The binder covered a sheet of strands on Immunity protein 10, from Gammaproteobacteria, along with the loops around it. Small and hydrophobic side chains lined the sheet, while the loops offered several glutamates and a phenylalanine.

The target sequence: MGTFAFEAKSVAIEQPVGEFHLVGFADSEFNTNIYLMLQRALEFDDQDVELGMDTYHVEWCGQESSGYGGISQFVLKTNCAEITFSPNTAETLDGLVRLFISFQLSPSEHLALRAALTSIFEGSGCLVVAGA

The starting design, a 91-residue minibinder: RRRPSREYWEVFRDEIEYYRDLGRERAPDDPEVQDLIEVLSELIEVLDEVLEEWPEDPEEEPEEYEEALYRARDAQRAYFFMGRFARELDQ

Computed backbone of the complex, before any changes:
Amino acid sequence: MGTFAFEAKSVAIEQPVGEFHLVGFADSEFNTNIYLMLQRALEFDDQDVELGMDTYHVEWCGQESSGYGGISQFVLKTNCAEITFSPNTAETLDGLVRLFISFQLSPSEHLALRAALTSIFEGSGCLVVAGA
Amino acid sequence: RRRPSREYWEVFRDEIEYYRDLGRERAPDDPEVQDLIEVLSELIEVLDEVLEEWPEDPEEEPEEYEEALYRARDAQRAYFFMGRFARELDQ
């Protein structure tokens, strides 16, 4: 069972082509080796629902280490995030059980991050915002 | 996983080009912007190859289709982690 921690030198908050919410944390801006990427489609069709793709998508350090849902708790703090994955999801993510991400964001960037994560985790109940 | 269309990647490729050209216009002599332009140019080349090789019928060319998606998703990820600098130039 794995616990991992890294500093995110890049925090991406995007809506690609207006079709997805995307939040990413990466160890570097240009030569990324370690990253977590979260995505959620703005709208789901009937096929998404039938295939279990009517929730957020998680990708950890490679497209092969990915899946839908599976975050038991996402604690957003001022300068870090603490993430716990369900056992089934940890297996998919190369054994990742707990992830600690540190970062430095302006107040406006943090508000944007919080808003994007709120949208991504809509209906999942896993987001906890710690502090004011 | 939702599989964006060829048109999605065309729009995305054009967004990258916009920011590369903006960097050339607004800060061509800034070394950090020069590095950004170089990387964005490489991503555009990858996406141009992906779009040129995009299978007409994914069901008949499943391996080629999966490879195209994989390359496009890698380029998109790389762009998003550096894209904040490019967008700051648009101020």

All the structures and binding effects described here were inferred by computation, and none was measured.

At the start, the binder's third helix laid Arg77, Phe80 and Phe81 across the sheet. Its second helix met the target's Phe30, and its opening loop and first helix lay around the target's Val17 and Phe20. Each candidate was made from the working design, meaning the best so far, and compared with it. Mutations always refer to the binder.

## Candidate 1: Positions 77 and 81

Arg77Phe/Phe81Ile was predicted to weaken binding greatly. Phe77 lay against the sheet but gave up arginine's hydrogen bond to the target's Tyr35. Ile81, shorter and branched near the backbone, lost the old ring's contacts with target residues including Gly24 and Tyr35. Either mutation, or both, could have been responsible.

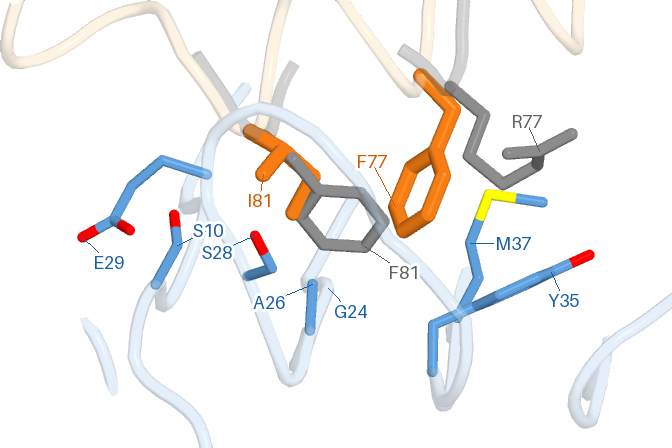
Arg77Phe/Phe81Ile near the target's Gly24, Ala26, Tyr35 and Met37, with old side chains gray, new ones orange and target residues blue. These views use one predicted model apiece and draw its polar contacts as dashes; a bond that most other predictions lack is treated as absent in the text.

## Candidate 2: Positions 8 and 84

Tyr8Arg/Arg84Asn left predicted binding about the same. In the first helix, Arg8 exchanged tyrosine's broad contact around the target's Val17 and Phe20 for a salt bridge to its Glu19. In the third, Asn84 could not keep the salt bridge to the target's Glu109. These changes may have been minor or may have offset each other.

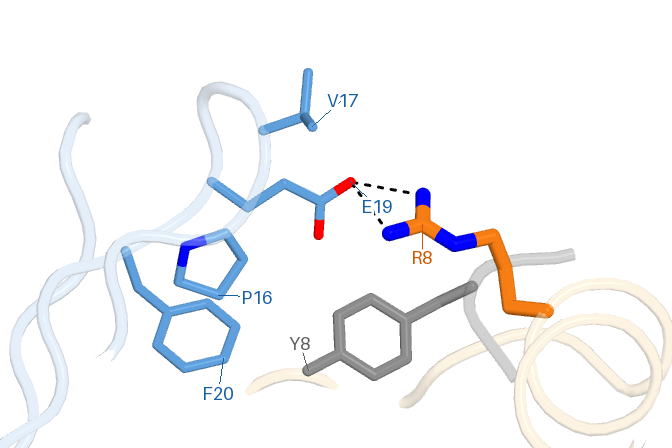
Tyr8Arg beside the target's Pro16, Val17, Glu19 and Phe20.

## Candidate 3: Position 82

The calculation disfavored Met82Trp. This third-helix position kept touching the target's Phe30 and gained a hydrogen bond to the backbone of its Glu29, but the binder's Asp74 lost one to the target's Gln63. The bulky indole may have nudged the helix.

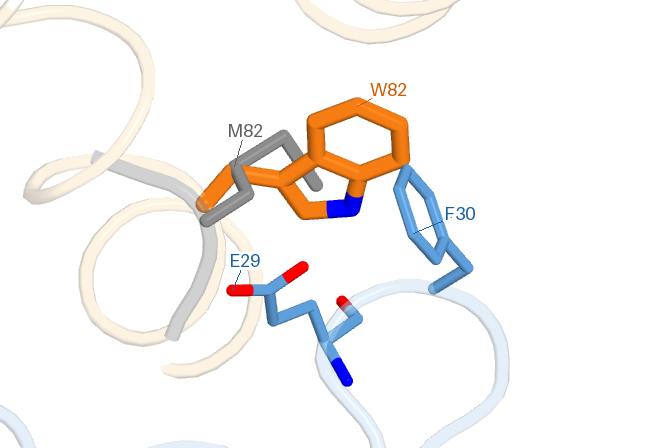
Met82Trp with the target's Glu29 and Phe30.

## Candidate 4: Positions 8 and 81

Tyr8Asn/Phe81Leu was computed to be neutral. Asn8 had no lasting contact with the target. Leu81 covered less of the sheet than phenylalanine but, unlike isoleucine, still reached the target's Gly24 and Tyr35. Hydrophobic cover of that patch may matter more than an aromatic ring.

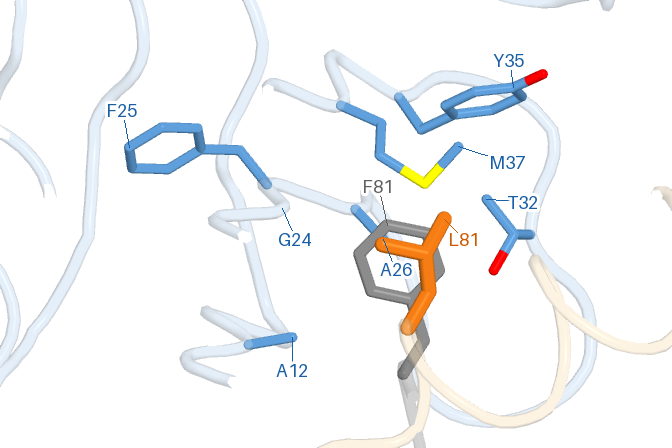
Phe81Leu among the target's Gly24, Ala26 and Tyr35.

## Candidate 5: Position 1

Arg1Asn brought no predicted gain or loss. At the tip of the binder's opening loop, arginine had rested against the target's His57 and paired with its Glu59. Asparagine only grazed the target's Met53 and Tyr68, suggesting that the salt bridge contributed little.

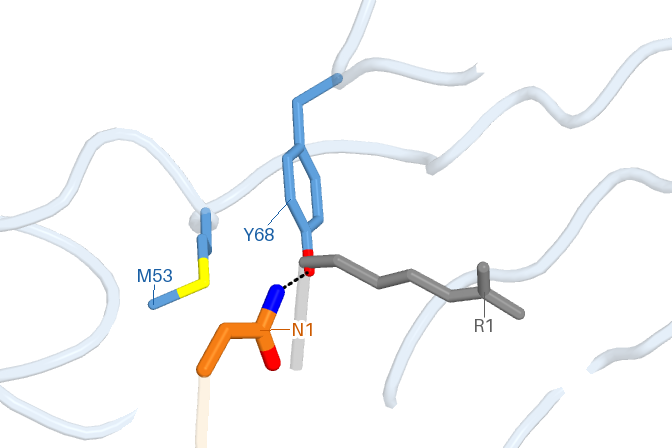
Arg1Asn near the target's Met53 and Tyr68, with the old binder laid onto the new pose.

## Candidate 6: Position 1

With Arg1Thr, computed binding held steady. In place of arginine's salt bridge, Thr1 made hydrogen bonds to the target's backbone at Ala41, Met53 and Thr55. A chain end is often mobile, and the cost of pinning it down may have cancelled any benefit.

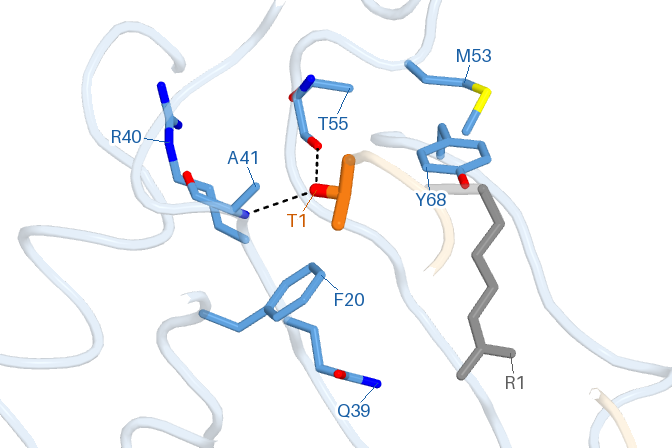
Arg1Thr near the target's Ala41, Met53 and Thr55, with the old binder overlaid on the new pose.

## Candidate 7: Positions 1 and 80

Arg1Met/Phe80Arg was predicted to diminish binding. Met1 stayed against the target's His57 without the old salt bridge. Arg80 paired with the target's Glu14 and still met its Leu22, but no longer its Pro16. Since position 1 had tolerated other residues, putting a charge on this partly hydrophobic patch was the likelier cause, although Phe80Arg was never tried alone.

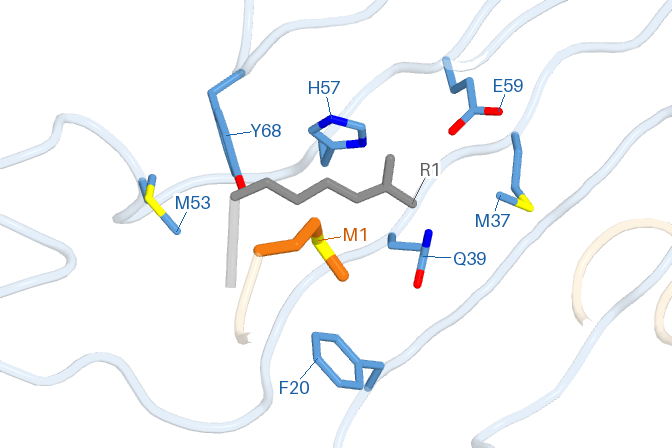
Arg1Met beside the target's His57, Glu59 and Tyr68.

## Candidate 8: Position 84

The calculation was indifferent to Arg84Ile. The salt bridge to the target's Glu109 disappeared, and isoleucine merely brushed its Glu29. Charge pairs that compete with water often add little, as may have been the case here.

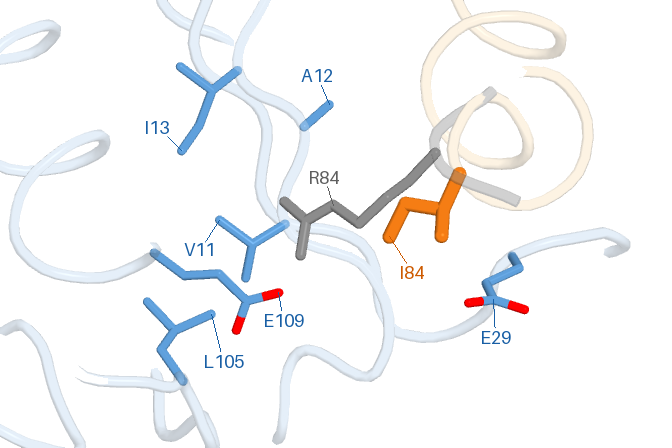
Arg84Ile with the target's Glu29 and Glu109.

## Candidate 9: Position 73

Arg73Tyr made little difference to predicted binding. Arginine had leaned from the third helix onto the target's Gln63, whereas tyrosine only skimmed that residue and the target's Gln39. The original contact appeared dispensable.

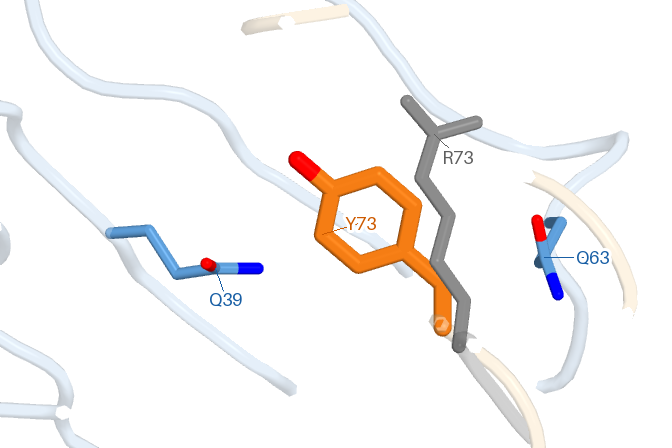
Arg73Tyr near the target's Gln39 and Gln63.

## Candidate 10: Position 1

Arg1His was neither favored nor disfavored by the calculation. Histidine settled against the target's Tyr68 instead of its His57 and Glu59, another sign that this position needed no particular partner.

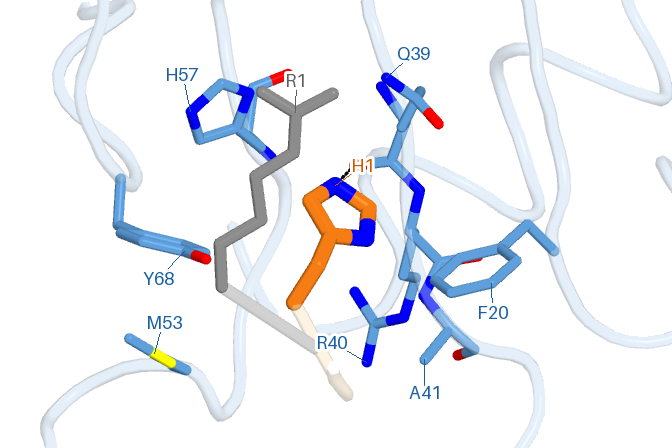
Arg1His near the target's His57 and Tyr68, with the old binder superimposed on the new pose.

## Candidate 11: Position 77

Arg77Ile gave a predicted loss. Isoleucine kept contact with the target's Tyr35 and Met37 but could not hydrogen-bond to the tyrosine. Farther away, the binder's Pro4 and Tyr8 lost contacts too, so the cost could not be assigned to that bond alone.

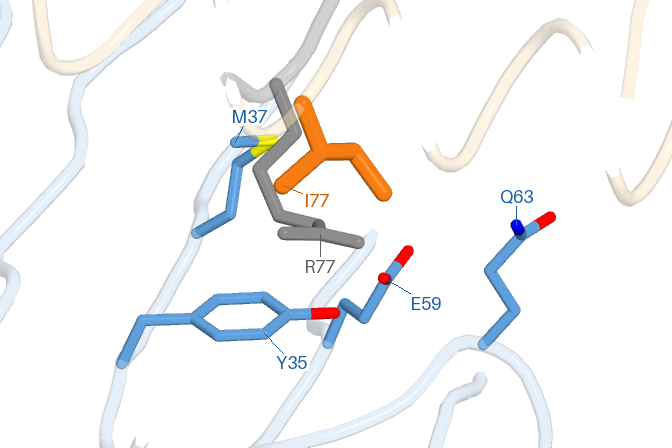
Arg77Ile among the target's Tyr35, Met37 and Gln63.

## Candidate 12: Position 85

Phe85Arg was predicted to boost binding. Near the end of the third helix, phenylalanine had scarcely reached the target's Glu29. Arginine formed a salt bridge with it and also lay against the target's Phe30, its charged tip and long aliphatic stem plausibly suiting this acidic and aromatic loop. This candidate replaced the start as the working design.

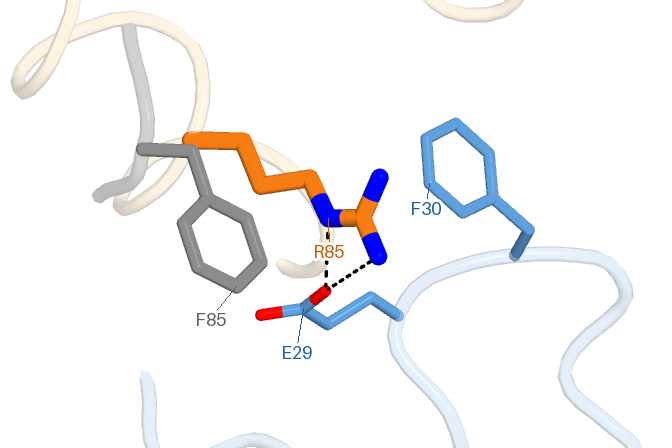
Phe85Arg beside the target's Glu29 and Phe30.

## Candidate 13: Position 36

Leu36Phe was computed to be favorable. In the second helix, leucine had touched the target's Phe30, yet phenylalanine made no persistent target contact, and the binder's Arg84 lost its salt bridge to the target's Glu109. The contacts did not explain the result, though better packing within the binder was a possibility. Phe36 joined Arg85 in the working design.

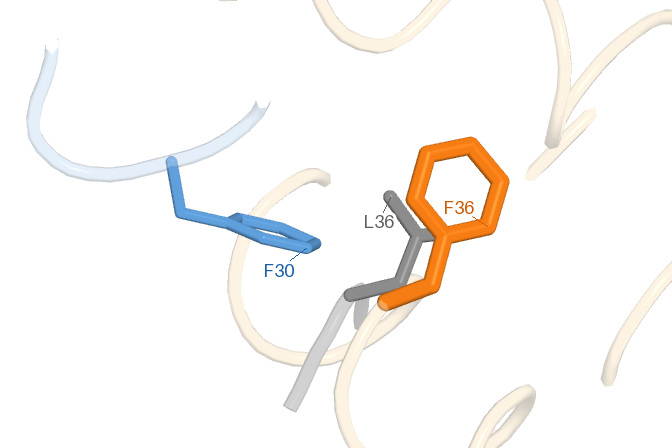
Leu36Phe with the target's Phe30.

## Candidate 14: Position 35

Predicted binding was essentially unchanged by Asp35Glu. The mutation lengthened a second-helix side chain while keeping its charge, and neither version engaged the target consistently.

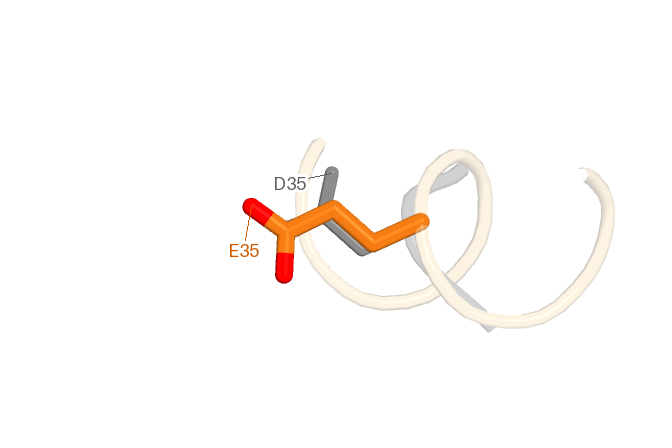
Asp35Glu, with no target residue close enough to be drawn.

## Candidate 15: Positions 12 and 85

Phe12Leu/Arg85Ile was predicted to strengthen binding. In the first helix, Leu12 only grazed the target's Val17, as phenylalanine had. Ile85 gave up the salt bridge to the target's Glu29 but stayed against its Phe30, which the binder's Asp35 now touched too. The predicted gain came despite the binder's Glu32 approaching the like charge of the target's Glu29.

Reaching Phe30 may therefore have been the useful feature shared by arginine and isoleucine, but neither mutation could be credited separately. Both entered the working design.

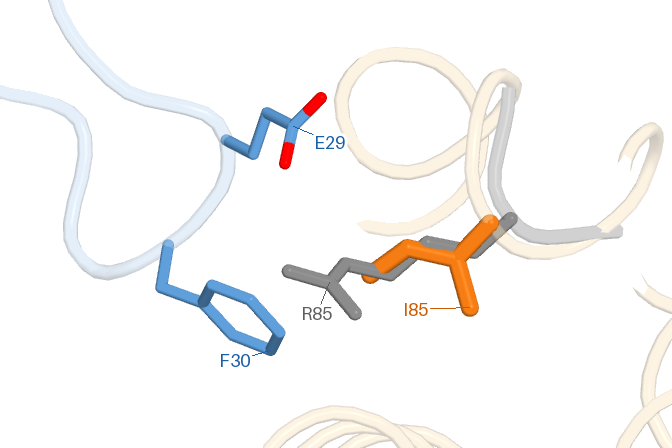
Arg85Ile next to the target's Glu29 and Phe30.

## Candidate 16: Position 77

Arg77Val came out neutral in the calculation. Valine kept contact with the target's Tyr35 and Met37, while losing the hydrogen bond to Tyr35 and a salt bridge that arginine by then made to the target's Glu59. Those polar contacts thus seemed inessential here. Why isoleucine had fared worse was unclear, although it is larger and was tried in an earlier working design. Arg77 was retained.

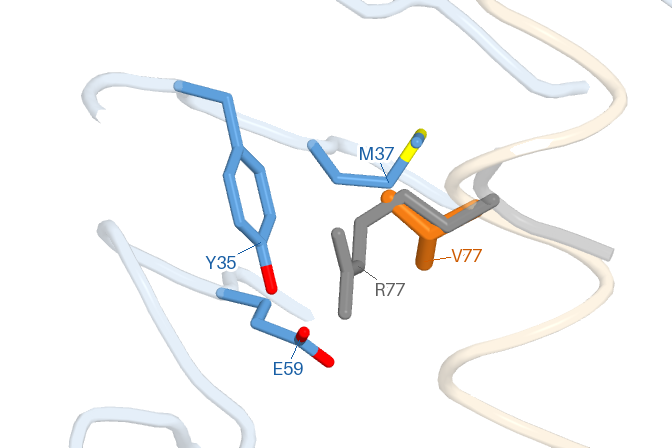
Arg77Val with the target's Tyr35, Met37 and Glu59.

## Candidate 17: Position 81

Phe81Glu was computed to be unfavorable. Glutamate gained a hydrogen bond to the target's Thr32 but lost the ring's contacts with its Ala12, Gly24, Phe25 and Tyr35. A carboxylate is costly to remove from water and probably made a poor cover for this largely nonpolar patch.

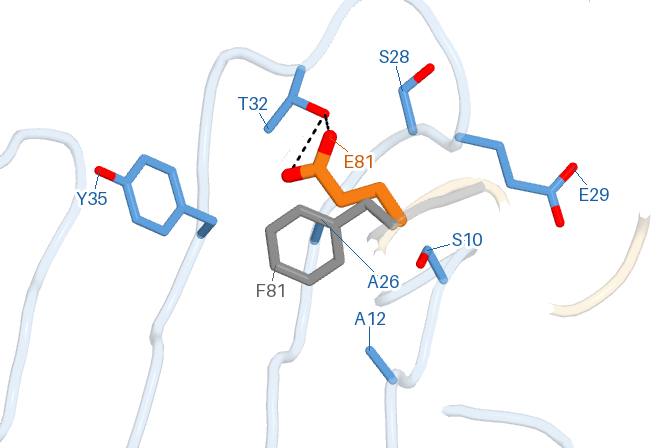
Phe81Glu among the target's Ala26, Thr32 and Tyr35.

## The final design and the target's preferences

The best design was candidate 15, which carried Phe12Leu/Leu36Phe/Phe85Ile relative to the start and showed a large predicted gain over it.

Its sequence: RRRPSREYWEVLRDEIEYYRDLGRERAPDDPEVQDFIEVLSELIEVLDEVLEEWPEDPEEEPEEYEEALYRARDAQRAYFFMGRIARELDQ

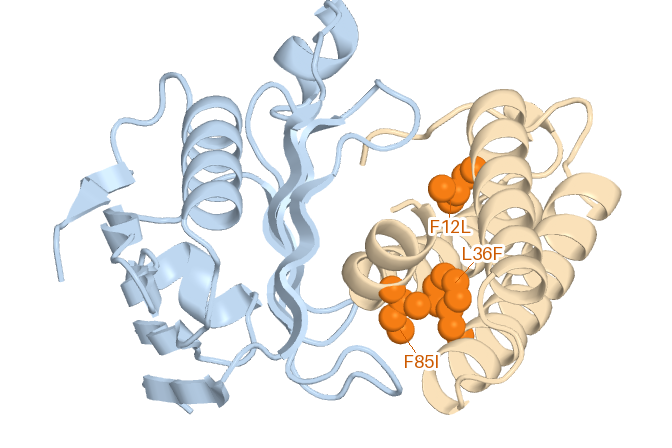
The whole final complex, with the target pale blue, the binder pale orange and the side chains that differ from the start as orange spheres.

The predictions favored a binder whose third helix covered the target's sheet with hydrophobic side chains. Binder position 81 was best served by phenylalanine or leucine reaching the target's Gly24 and Tyr35, and position 80 probably by phenylalanine against its Pro16 and Leu22. At position 77, arginine or, in the final design, valine suited the target's Tyr35 and Met37. Beside the sheet, the calculation favored a residue at 85 that reached the target's Phe30: arginine or, better, isoleucine together with Leu12. It also favored the binder's Phe36, for reasons the interface did not reveal.

Binder positions 1, 8, 35, 73 and 84 appeared tolerant, and extra polar contacts were no guarantee of a predicted gain. The predictions argued against glutamate at 81, tryptophan at 82 and isoleucine at 77. On the less direct evidence of paired mutations, they also argued against arginine at 80 and against combining phenylalanine at 77 with isoleucine at 81.